Editing a nanobody against a peptidase C39-like protein

A methionine at the very start of the target chain marks this binding site, leading into a short strand that offers its backbone for hydrogen bonding. The target is a peptidase C39-like domain-containing protein from Desulfatibacillum, possibly just one domain of it, and the binder is a 122-residue nanobody. All structures and binding effects here come from computation, not measurement.

Target sequence: MKQPAPLAFWKQSKFNSCGPAVMMTALHELGMPGLSEKREMEIWKQVKHPFGLGSLPARMAIYAASQGVKVKFLHKNISPDHFKIYWKTPRKTLHKQLIRTYYETAKEAENNGLPTEHYQDEQEILDRLMETPGLRVIYLIIDDDGVLHFVLAREKDGRIVVMDPYYGRNNVFDLPDFQNRRFPAMVGYAILLSA

Starting nanobody: QVQLQESGGGSVQAGGSLTLSCAASGYTESILNMGWFRQAPGKENEGVAAITKRSGVTTYADSVKGRFTISRDNAKDTVYLRMNSLKPEDTAIYYCASLVWDEDERDFYFYWGQGTQVTVSS

Numbering runs sequentially along each chain and follows no antibody scheme.

The first trial makes Y109K in the binder's CDR3 loop, where the tyrosine lies against target K2, Q3 and P4. As far as binding goes, the edit is predicted to be strongly detrimental. No reliable pose emerges, perhaps because lysine removes a broad ring and brings positive charge near target K2.

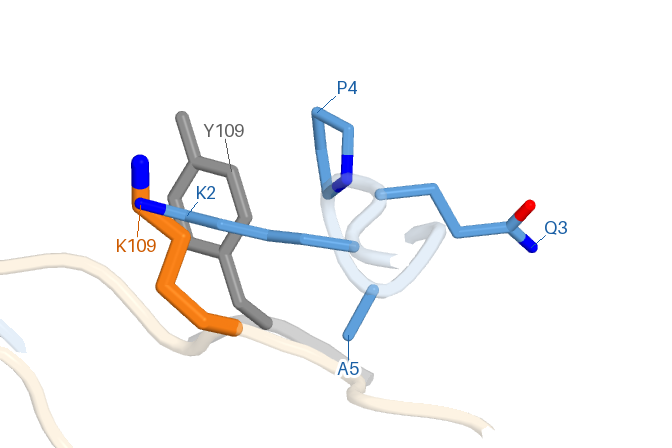
Y109K beside target K2, Q3 and P4, with the old side chain gray, the new one orange and target residues blue. Here and below, any dashes link polar atoms that lie close in one sampled model; a bond that most other predictions lack is treated as absent in the text.

The next trial pairs L32I in CDR1 with R54I in CDR2. The leucine touches target A195, and the arginine hydrogen-bonds to the backbone of target G68. When both are applied, binding should strengthen. Binder I32 still touches A195, I54 has no stable partner, and T59 gains contact with target M32. Either edit could be responsible, and both enter the best design so far.

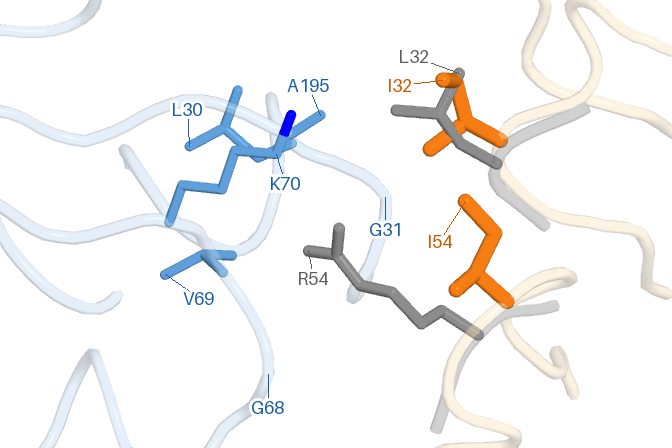
L32I and R54I near target G68, K70 and A195.

V57S and F108Y follow. Binder V57, in CDR2, rests on target M32. Binder F108, in CDR3, shares a backbone hydrogen bond with target A5 and nestles against target L30, G134 and R136. The variant shows about the same predicted affinity and is not kept. The serine only grazes target Q67, while the tyrosine retains the old contacts and adds target A195. A similar ring seems acceptable, though the edits could offset each other.

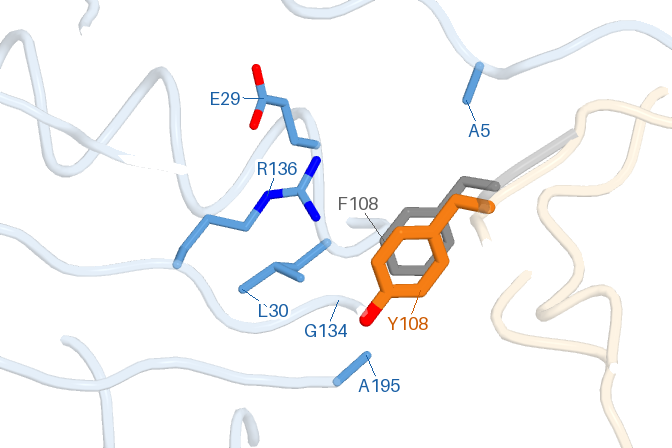
F108Y among target A5, L30, G134, R136 and A195.

R106G and F108P replace that same ring and a CDR3 arginine that leans on target P133. For binding, the pair is computed to be highly detrimental, with no dependable pose. Proline lacks both an aromatic ring and a backbone NH, and glycine may loosen the loop, but their effects cannot be separated.

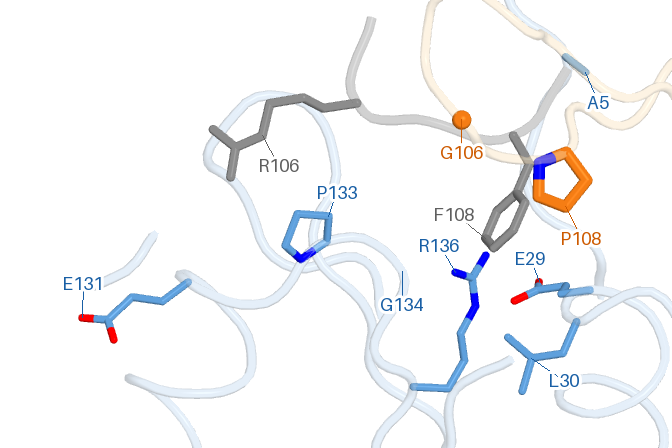
R106G and F108P near target A5, L30, P133 and R136.

I54R restores arginine in CDR2, where isoleucine makes no lasting contact. Per the model, it probably enhances recognition of the target. The arginine again hydrogen-bonds to the backbone of target G68 and lies along target K70, which likely suits its long stem and polar tip. Binder S55 also bonds to G68, and binder W112 meets target K2. The edit is kept. Only L32I now differs from the start, so that edit appears helpful on its own.

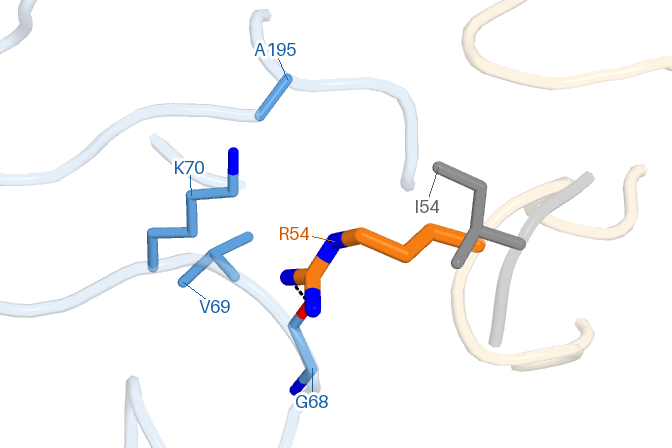
I54R beside target G68, V69 and K70.

S55T and R106K alter the serine bonded to target G68 and the arginine resting on target P133. Once they are introduced, the modelled interaction strengthens. Threonine trades the hydrogen bond for packing against G68, and lysine keeps the P133 contact. Binder F108 reaches target A195, while binder R54 sits near the like charge of target K70. A closer fit may explain the gain, though neither edit is isolated. Both join the best design so far.

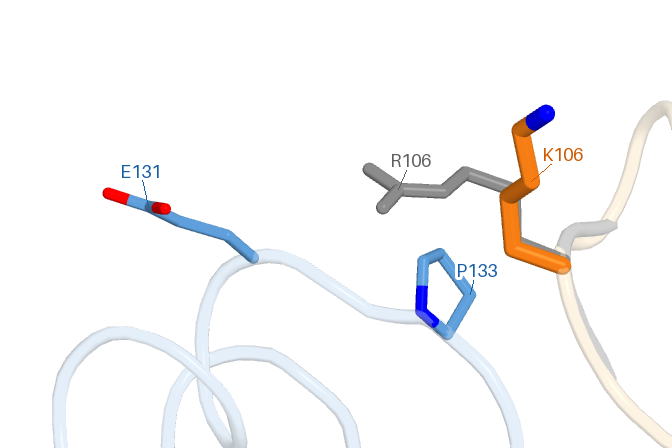
R106K beside target E131 and P133.

F108L replaces the ring now touching target L30, R136 and A195. As far as binding goes, the edit is predicted to be detrimental. Leucine keeps only the backbone bond to target A5. Binder E105 gains a salt bridge to target K2, but binder K106 and W112 lose their packing on target P133 and K2, respectively. Leucine is probably too small to span the surface that the ring covers.

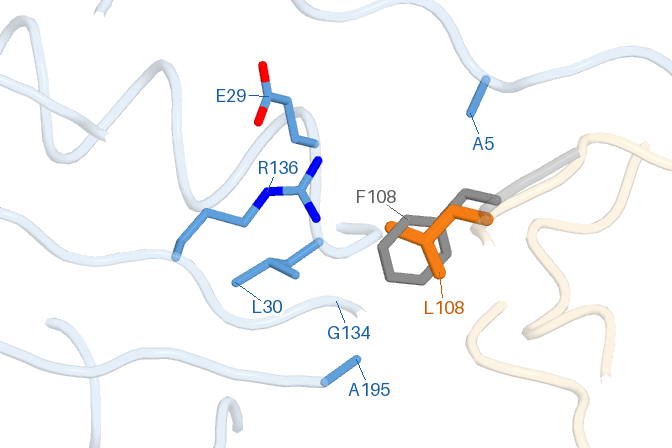
F108L among target A5, L30, R136 and A195.

I32K puts lysine where the CDR1 isoleucine touches target A195. When it is applied, binding should weaken sharply. No credible pose is found, suggesting that a long, charged side chain fits this nonpolar contact poorly.

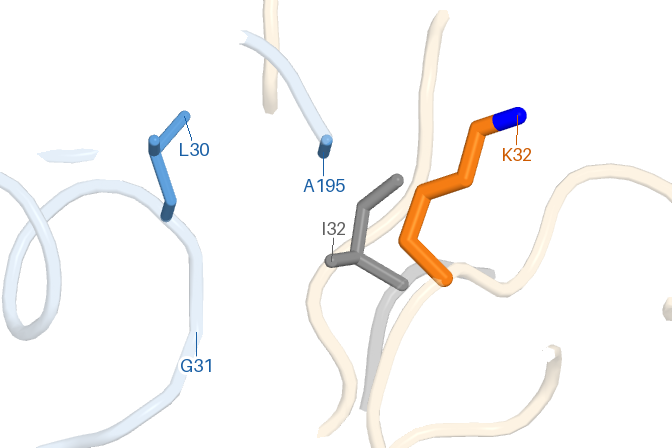
I32K near target L30, G31 and A195.

I32E places the opposite charge at the same contact with target A195. This variant shows a large loss in computed affinity, again without a settled pose. Since both charges fare badly while leucine and isoleucine are accommodated, the position probably needs a hydrophobic side chain.

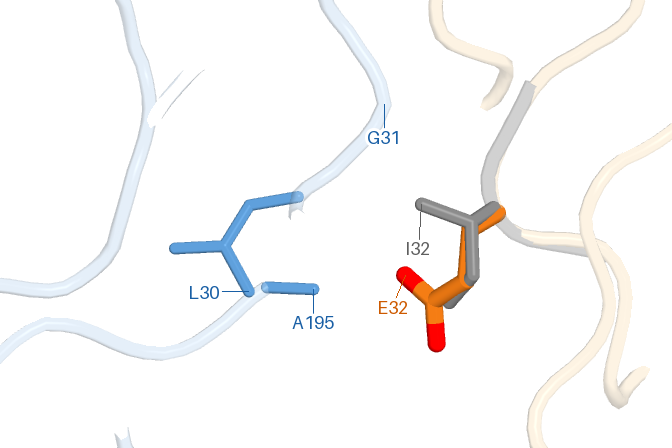
I32E near target L30, G31 and A195.

L99E and D102G come together in CDR3. The leucine only brushes target A5, E29, L30 and G31, and the aspartate now scarcely reaches target K2. For binding, the pair is expected to be severely detrimental, and no pose is trustworthy. Such light contacts do not explain this. Glutamate might repel target E29, or either edit might disturb the loop.

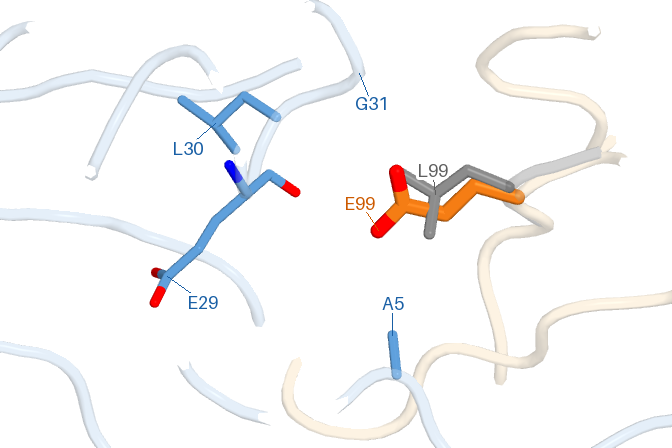
L99E near target A5, E29, L30 and G31.

A50G removes a CDR2 methyl group resting on target P33, while D107Q neutralizes the CDR3 aspartate that forms a salt bridge with target K156. Per the model, they probably impair recognition greatly. The binder cannot be placed reliably, and the lost packing, the lost charge pair or both could be the cause.

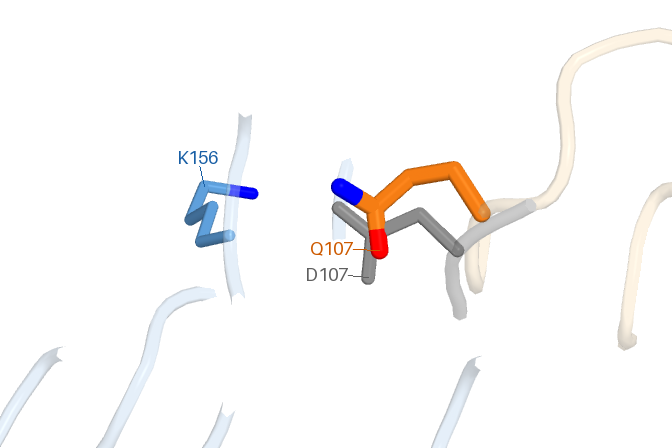
D107Q beside target K156.

Y109K recurs on the updated best design so far, where the tyrosine still covers target K2, Q3 and P4. Once it is introduced, the predicted interaction weakens drastically, with no clear pose. The intervening edits apparently do not make this ring dispensable.

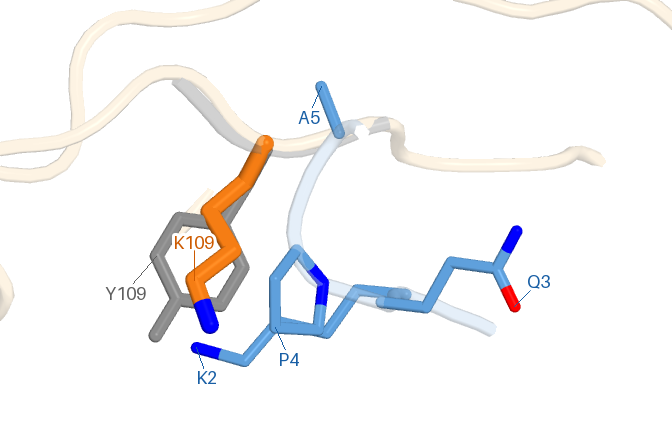
Y109K beside target K2, Q3, P4 and A5.

F108H changes the ring that meets target L30, R136 and A195. As far as modelled binding goes, it is strongly detrimental and leaves no convincing pose. Histidine is aromatic but smaller and more polar, so the position seems to need the large hydrophobic face that phenylalanine and tyrosine share.

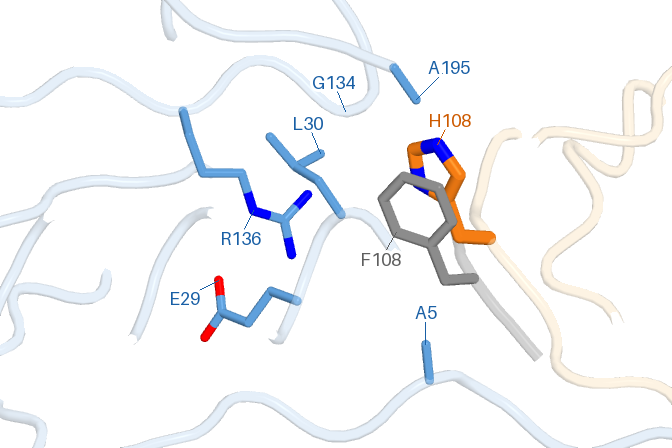
F108H among target L30, R136 and A195.

I32L and V57R edit the residues touching target A195 and M32, respectively. When they are applied, binding should weaken greatly. The binder adopts a different pose, with the leucine on target G146. The arginine forms salt bridges with target D143 and D145, lies against target Y166 and hydrogen-bonds to target Y167. Attractive contacts alone are thus a poor guide. Leucine suits the original pose in the starting design, which makes arginine the likelier cause, though it is not tested alone.

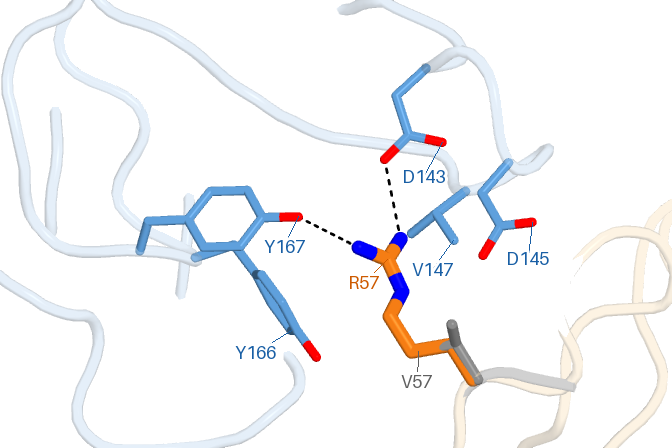
V57R with target D143, D145, Y166 and Y167.

F110K replaces a CDR3 phenylalanine that covers target A5 and P6 and shares a backbone hydrogen bond with target Q3. The variant shows a large loss in predicted affinity. The pose shifts and the lysine finds no steady partner. Binder F108 leaves target A195, and binder W112 loses its packing against target K2 and Q3. The ring probably helps hold CDR3 along the target's opening strand.

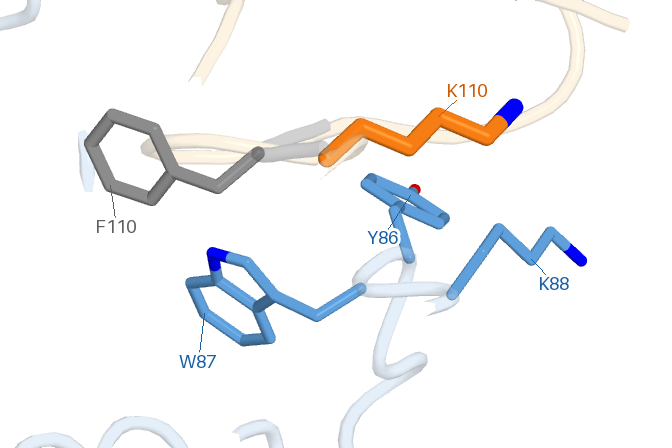
F110K with target Y86, W87 and K88.

R54K and T59V both fall in CDR2, where the arginine engages target G68 and K70 and the threonine touches target M32. For binding, the pair is predicted to be detrimental. Lysine holds no stable contact, and valine rests on target P33 instead. Positive charge alone seems unable to reproduce arginine's hydrogen bond, though either edit may cause the loss.

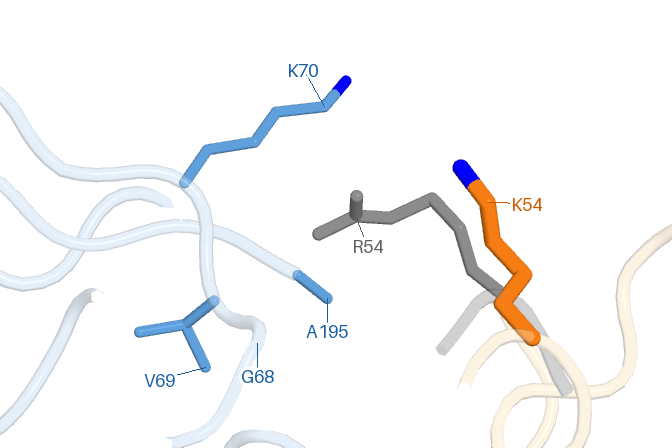
R54K beside target G68, V69 and K70.

The best design overall carries L32I, S55T and R106K. It is predicted to bind far better than the start, with moderate confidence in the modelled interface.

Final nanobody: QVQLQESGGGSVQAGGSLTLSCAASGYTESIINMGWFRQAPGKENEGVAAITKRTGVTTYADSVKGRFTISRDNAKDTVYLRMNSLKPEDTAIYYCASLVWDEDEKDFYFYWGQGTQVTVSS

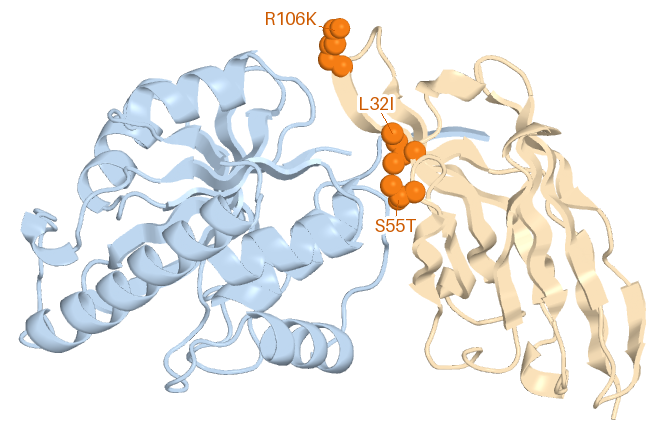
The final complex, with the target pale blue, the binder pale orange and the L32I, S55T and R106K side chains as orange spheres.

The predictions favor an aromatic CDR3 stretch along the target's first residues, supported by backbone hydrogen bonds from binder F108, F110 and W112. On the binder, position 108 does best with phenylalanine or possibly tyrosine, Y109 and F110 are worth keeping, position 32 prefers hydrophobic isoleucine, and position 54 prefers an arginine that reaches the backbone of target G68. Paired edits give less specific support for binder T55 and K106, and for retaining A50, V57, L99 and the D107 salt bridge to target K156. The predictions disfavor charge at binder position 32, lysine at 109 or 110, and smaller side chains at 108.